An arginine near the target's C-terminal end lay at the heart of the site, where three residues of the antibody's third heavy-chain loop met it. The target was the LuxR-type helix-turn-helix domain of GfsR, a probable transcriptional regulator from Streptomyces halstedii, and the binder was an Fv. Every structure and every effect on binding here came from a computational prediction, not a measurement.

Target: DSSPSLALSPQEREIMTRLASGLSVREIAVEMRLAEKTVRNYLSHIYGKLGVRSRSQALLRWLGHP

Starting Fv: VH: QVQLVQSGSELKKPGASVRISCKASGYTFTSYLINWVRQAPGQGLEWMGWIDTGTGKPTYAQAFTGRFVFSLDTSVNTAYLQINSLEAGDTAVYYCARALDSFTLALAYWGQGTLVTVSS VL: QSALTQPPSASGSPGQSVTISCTGTSSDLSGYGDVSWYQQHPGSAPKLIIYENSERPSGVPDRFSGSKSGNTASLTVSGLQAEDEADYYCSSRFTALILVFGGGTKLTVL

Predicted structure:
């Protein structure tokens, strides 16, 4: 499936779920037991997969808002 | 340096239309949403919605789903707010705003505001 | 439109600390996203002073601090100065996409 949301790995989907619930990078890092740098790296990869460059655009893609 | 520069104040009669511009500079325009925020005289801030500068698709807060139209001209890095069928209650300062960076949603960059006065 | 409640006013003397609260209108502030705070002087655009509950943008002095606990976010302004007299707004997301502002708090420095 070539849908942007379906191209995400399970870990990337967990990050997006938390981002969509309103957590900051720091809060996501704490909940997932990851470094903040690691979360930012995941987000950068997610943005690439979704064809966007910012959190708000990523959220729009993730939530199905074309 | 990120900058949002808005068009000048407007004096309009009820029933007219107005279009406010918000010209962006210092960043890749299509990478960030442009938010619109209204502030009536002596009142608080009211989020009106945003436009996705990458797709051109607007999202409006419930109260603003009628006479308010967001649009873009990406060739000149400019977002627009048009208000149709102006009413006295539309008198307000209108701001455009952009998120701080690619990891946050907080609105760090604001235009200087455009006062629209609707008076008969 | 506001689901975020702020006191309409607050005051303090120079050098003191003042805390402004921002409370969700339901027990479900956990359904809101990160809280941001904005300072607005008369005639000027709002200025972001706190984001992600407690982070300061570059250039904002560390006497401005923010926190969030349960259903309430707080902005504390320590070492009050005359120029801190302004309106202060909290904001958050009602859902992942909907931005909401509190009603605002007018801070007076005595």
């Amino acid at each position: 499936d070539s849908s942007p949301s379906l191209a995400l790995s399970p870990q990337e989907r967990e990050i997006m779920t938390r981002l969509a619930s309103g957590l900051s990078v720091r809060e996501i890092a704490v909940e997932m037991r990851l470094a903040e740098k690691t979360v930012r790296n995941y987000l950068s990869h997610i943005y690439g997969k979704l064809g966007v460059r910012s959190r708000s655009q990523a959220l729009l893609r993730w939530l199905g808002h074309p | 340096q990120v900058q949002l520069v808005q068009s000048g104040s407007e004096l309009k009669k009820p029933g007219a239309s107005v279009r406010i511009s918000c010209k962006a500079s210092g960043y890749t325009f299509t990478s960030y949403l442009i938010n619109w925020v209204r502030q009536a005289p002596g009142q608080g801030l009211e989020w009106m919605g945003w436009i996705d500068t990458g797709t051109g698709k607007p999202t409006y807060a419930q109260a603003f789903t009628g006479r308010f139209v967001f649009s873009l001209d990406t060739s000149v890095n400019t977002a627009y707010l048009q208000i149709n069928s102006l009413e006295a209650g539309d008198t307000a300062v209108y701001y455009c705003a952009r998120a701080l960076d690619s990891f946050t949603l907080a609105l760090a960059y604001w235009g200087q505001g455009t006062l629209v006065t609707v008076s008969s | 439109q506001s689901a975020l409640t702020q006191p309409p006013s607050a005051s303090g003397s120079p050098g003191q600390s003042v805390t402004i609260s921002c409370t969700g209108t339901s027990s479900d502030l956990s359904g809101y996203g990160d809280v941001s705070w904005y300072q607005q002087h008369p005639g000027s655009a709002p200025k972001l002073i706190i984001y992600e509950n407690s982070e300061r943008p570059s250039g904002v002095p560390d006497r401005f601090s923010g926190s969030k606990s349960g259903n309430t976010a707080s902005l504390t302004v320590s070492g009050l100065q005359a120029e801190d007299e302004a309106d202060y707004y909290c904001s958050s997301r009602f859902t992942a996409l909907i931005l909401v502002f509190g009603g605002g708090t007018k801070l007076t420095v005595l």

Binder residues are marked HC (heavy chain) or LC (light chain) and numbered sequentially along each chain. Unmarked residues belong to the target. Each variant was built on the best design so far, called the parent.

The first mutation, LC E52I, replaced a CDR-L2 glutamate that rested against S24. Predicted binding dropped sharply. No reliable pose emerged, so the cause was unclear, though a branched hydrophobic side chain may have fitted this polar spot poorly.

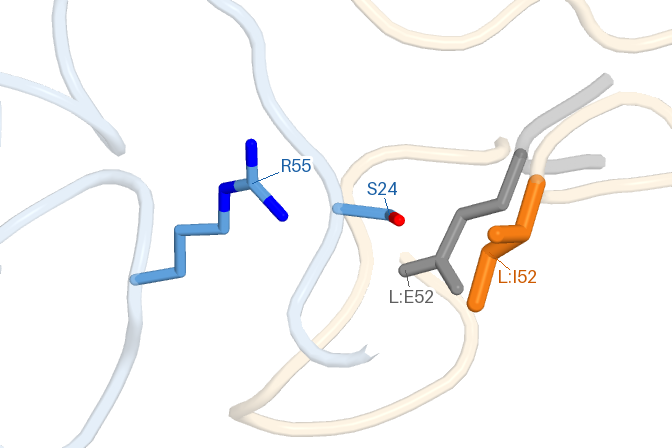
LC E52I near S24 and R55, with the old side chain in gray, the new one in orange and target residues in blue. In every panel, a dashed line is a polar contact in that particular model; only those that persist from model to model count as bonds in the text.

LC E52G changed the same position, together with LC E55D at a glutamate salt-bridged to R26. This variant performed on par with the parent in the model. The glycine only grazed S24 and R26, the aspartate kept the bridge, and LC K68 gained one to E27. The LC E52 side chain thus looked dispensable here, suggesting that isoleucine had added something unfavorable.

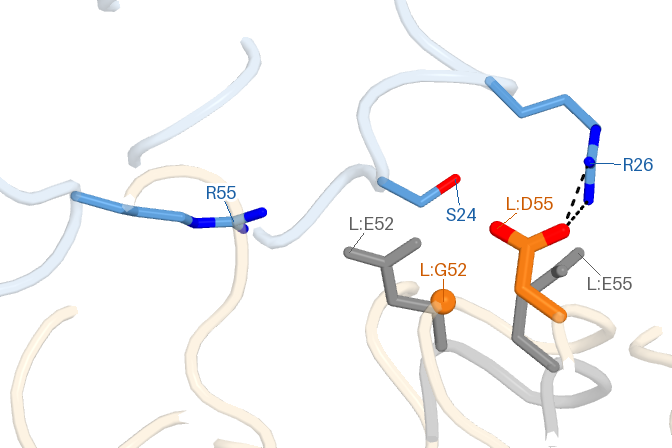
LC E52G and LC E55D with S24, R26 and R55.

HC S31N altered a CDR-H1 serine that lay against R53 and made a backbone hydrogen bond to S54. The binder was predicted to engage the target about as tightly as the parent did. Asparagine kept both contacts, plausibly because it too is compact and polar.

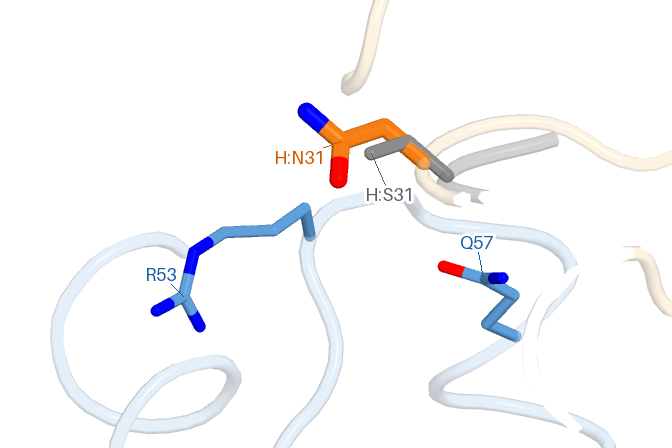
HC S31N beside R53 and Q57.

LC G33F put a ring on a CDR-L1 glycine that had only brushed S21 and G22. Modelled binding rose, and the variant became the parent. The phenylalanine packed against both residues, probably covering surface left open where a target helix ends.

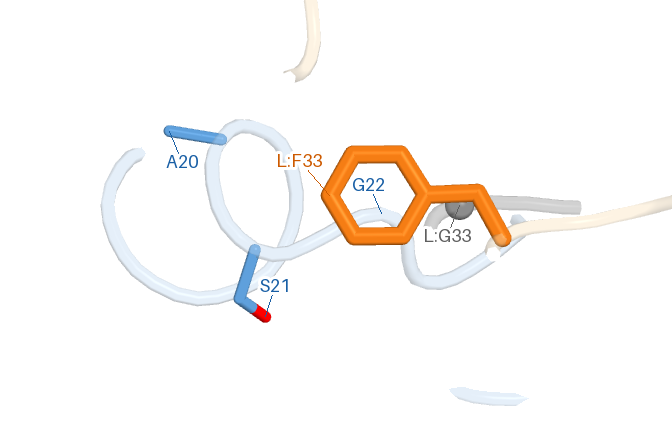
LC G33F with A20, S21 and G22.

HC G54R replaced a CDR-H2 glycine in faint contact with Q57. The variant was computed to perform worse than the parent. The arginine reached V52 but sat close to R61, and HC D52 lost its packing on L60. Repulsion between the arginines was a likely cause.

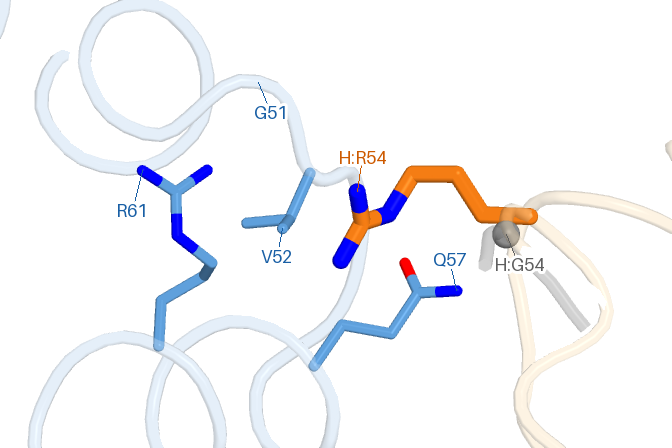
HC G54R with G51, V52, Q57 and R61.

HC S31V, at the serine touching R53 and S54, was paired with LC F33D, at the ring covering S21 and G22. The model had this binder engaging the target far less tightly. Valine kept the serine's contacts, while aspartate barely reached S21, G22 and L23. Lost packing may have contributed, but the two effects could not be separated.

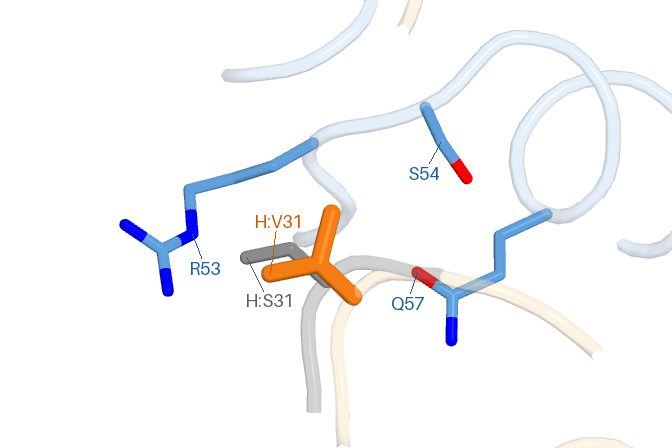
HC S31V with R53, S54 and Q57.

HC L33Y enlarged a CDR-H1 leucine that packed against S56 and L60. Binding fell steeply, per the model. The complex could not be placed with confidence; perhaps the space against this helix was too tight for tyrosine.

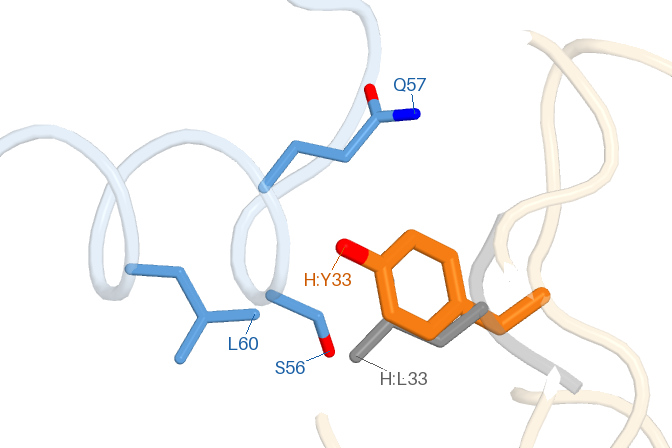
HC L33Y with S56, Q57 and L60.

HC S102H changed a CDR-H3 serine that touched S54 and made backbone hydrogen bonds with Y47 and R55. Its predicted performance was far below the parent's. Both bonds survived, the histidine packed on R53 instead of S54, and HC F103 gained contact with Y47. These shifts did not explain so large a loss, although crowding was possible.

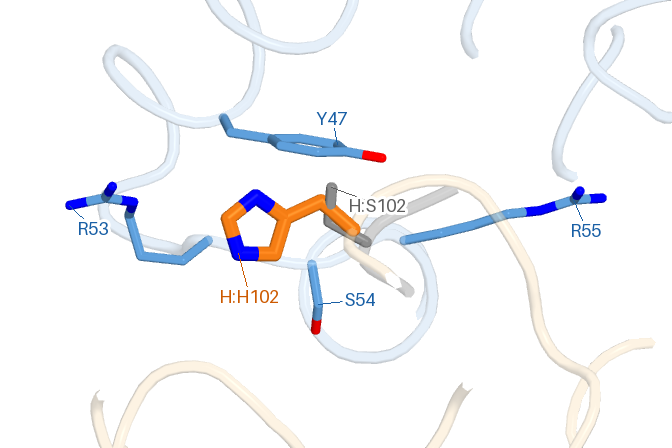
HC S102H among Y47, R53, S54 and R55.

HC T28E placed an acid at a CDR-H1 position that scarcely touched R53. The expected grip on the target matched the parent's. The glutamate formed no lasting contact, so having an opposite charge nearby apparently bought nothing.

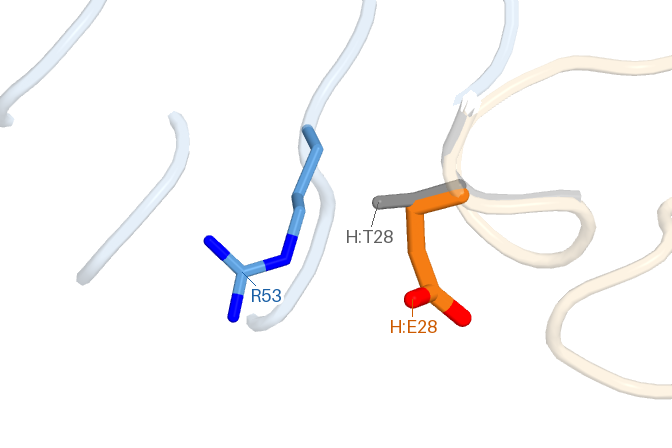
HC T28E near R53.

HC Y32R and HC L105K replaced a CDR-H1 tyrosine lying on S54 and a CDR-H3 leucine lying on R55 and S56. Computed binding dropped heavily. No dependable pose was found. Two added positive charges near R53 and R55 may have been repelled, but neither mutation was tested alone.

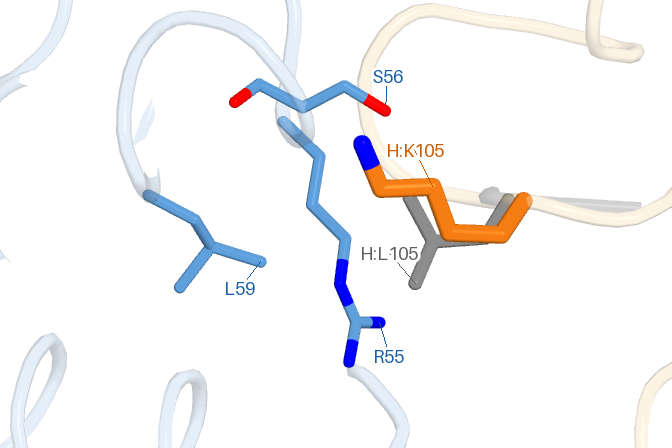
HC L105K with R55, S56 and L59, the variant overlaid on the parent's pose.

LC D34Q neutralized a CDR-L1 aspartate that sat close to the like charge of E27. The variant outperformed the parent in the prediction and took its place. Glutamine hydrogen-bonded to E27 and the G22 backbone, and packed on S24. The amide had probably turned a repulsion into an attraction.

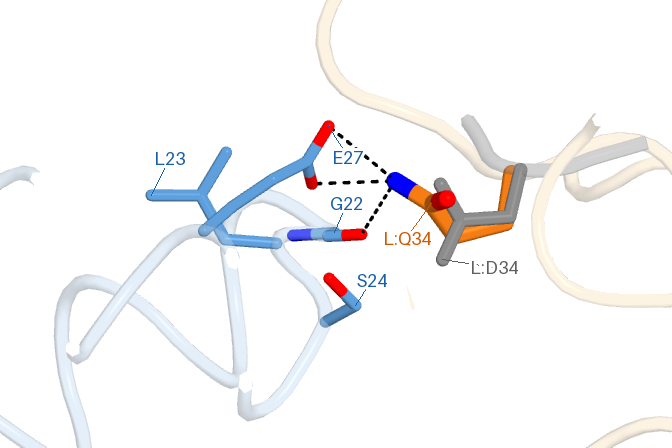
LC D34Q with G22, L23, S24 and E27.

LC F33L and LC E55W changed the ring on S21 and G22 and the glutamate bridged to R26. This binder was modelled to hold the target about as tightly as the parent, which was retained. Leucine just grazed S21, while tryptophan packed against R26. The new packing may have offset the lost contacts, though the pair left that unresolved.

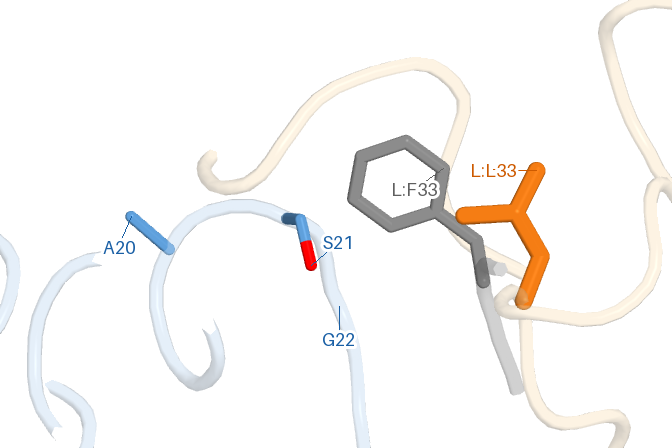
LC F33L with A20, S21 and G22.

LC E55D, now alone, shortened the acid paired with R26. Predicted binding held steady. Aspartate preserved the salt bridge, presumably because the flexible arginine could meet either length.

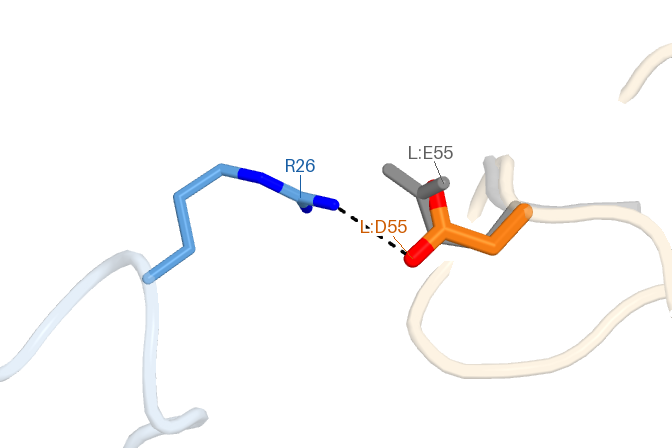
LC E55D with R26.

HC Y32H, at the tyrosine on S54, came with HC D52Y, at a CDR-H2 aspartate that hydrogen-bonded to Q57, packed on L60 and formed a salt bridge with R61. The variant fared far worse than the parent in the model. It gave no trustworthy pose. Losing the aspartate's polar network was a plausible cause, but the histidine could also have been responsible.

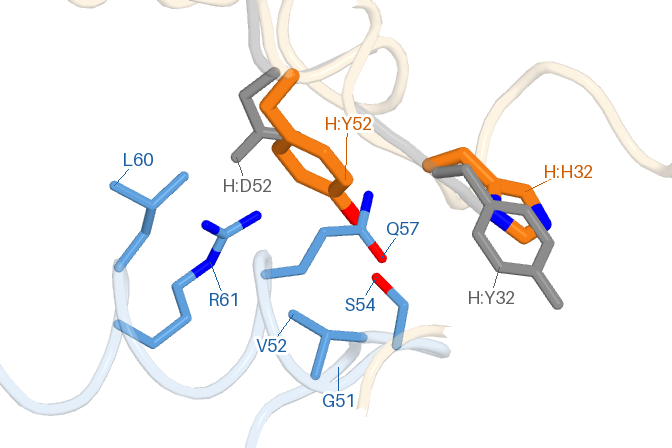
HC D52Y and HC Y32H with S54, Q57, L60 and R61, the variant overlaid on the parent's pose.

HC S31L returned to the serine contacting R53 and S54. The binder was predicted to engage the target much less tightly. Leucine kept both contacts and HC L33 gained one with Q57, so the contacts offered no explanation. Taken with the asparagine and valine variants, the result suggested that this position preferred a polar side chain.

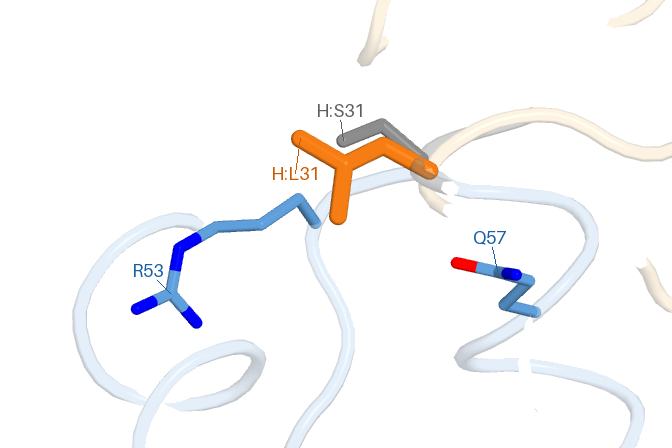
HC S31L beside R53 and Q57.

HC K57F replaced a CDR-H2 lysine with no steady target contact in the parent, and LC Y32K replaced a CDR-L1 tyrosine resting on L23. Modelled binding rose, and both mutations were carried forward. The phenylalanine packed against P66, while the lysine kept the L23 contact and added a salt bridge to E31. In CDR-L3, LC A96 and LC L97 lost contact with A20 and L59, respectively. Either the ring against proline or the new charge pair could have supplied the gain.

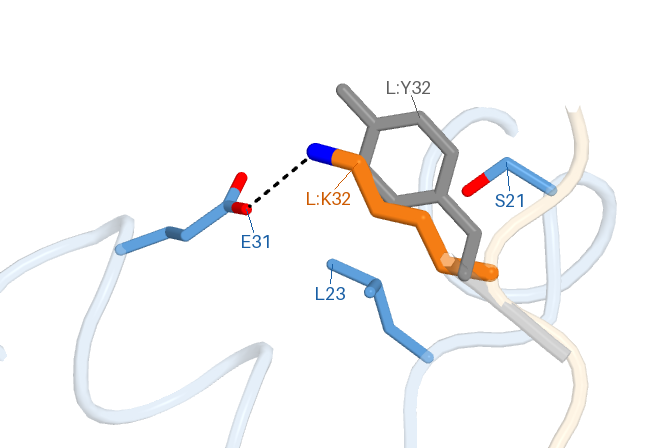
LC Y32K with S21, L23 and E31.

HC F103N changed a CDR-H3 phenylalanine that packed against V25, R40 and L43 and made a backbone hydrogen bond to R55. The variant was computed to perform worse than the parent. Asparagine still touched V25 and hydrogen-bonded to Y47, but lost R40, L43 and R55. The new bond evidently did not replace a ring filling a partly hydrophobic pocket.

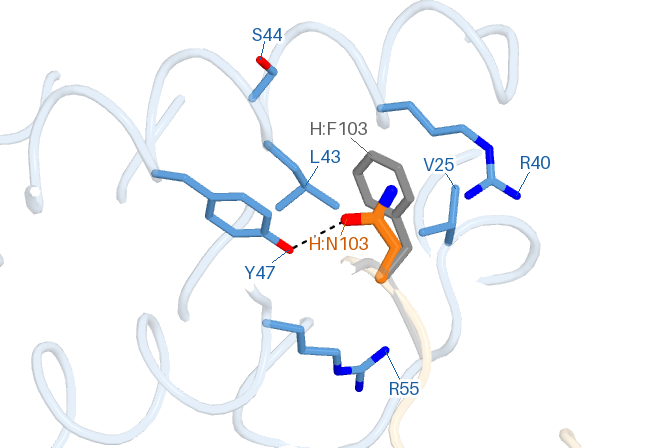
HC F103N with V25, R40, L43, Y47 and R55.

The best design overall carried HC K57F, LC Y32K, LC G33F and LC D34Q. Its interface was modelled with confidence, and its predicted binding was far better than that of the starting Fv.

Final Fv: VH: QVQLVQSGSELKKPGASVRISCKASGYTFTSYLINWVRQAPGQGLEWMGWIDTGTGFPTYAQAFTGRFVFSLDTSVNTAYLQINSLEAGDTAVYYCARALDSFTLALAYWGQGTLVTVSS VL: QSALTQPPSASGSPGQSVTISCTGTSSDLSGKFQVSWYQQHPGSAPKLIIYENSERPSGVPDRFSGSKSGNTASLTVSGLQAEDEADYYCSSRFTALILVFGGGTKLTVL

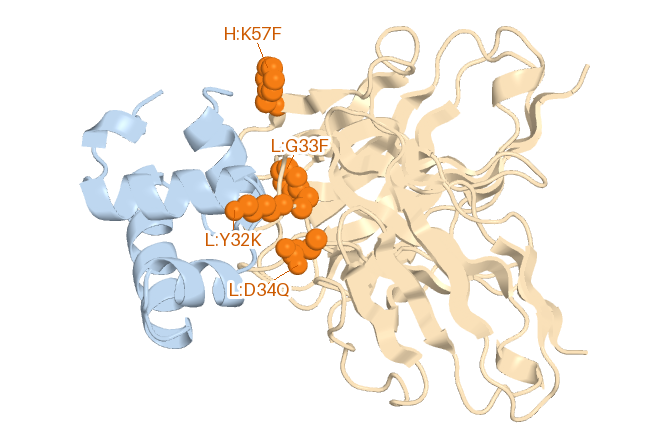
The final complex, with the target in pale blue, the binder in pale orange and the side chains that differ from the start as orange spheres.

Overall, the predictions favored keeping the heavy-chain core: an aromatic ring at HC 103 against V25, R40 and L43, a small serine at HC 102 beside Y47 and R55, leucine at HC 33 against S56 and L60, and a compact polar residue at HC 31. HC Y32, HC D52 and HC L105 also looked worth preserving, though they were changed only in pairs. Room for predicted gains lay mainly in CDR-L1, with a hydrophobic side chain at LC 33 over S21 and G22 and a neutral amide at LC 34 facing E27. Lysine at LC 32 near E31 and phenylalanine at HC 57 on P66 were favored as a pair, and either acid served at LC 55 opposite R26. The predictions argued against like charges near E27 or R61, larger rings at HC 33 or HC 102, a hydrophobic residue at HC 31 and isoleucine at LC 52.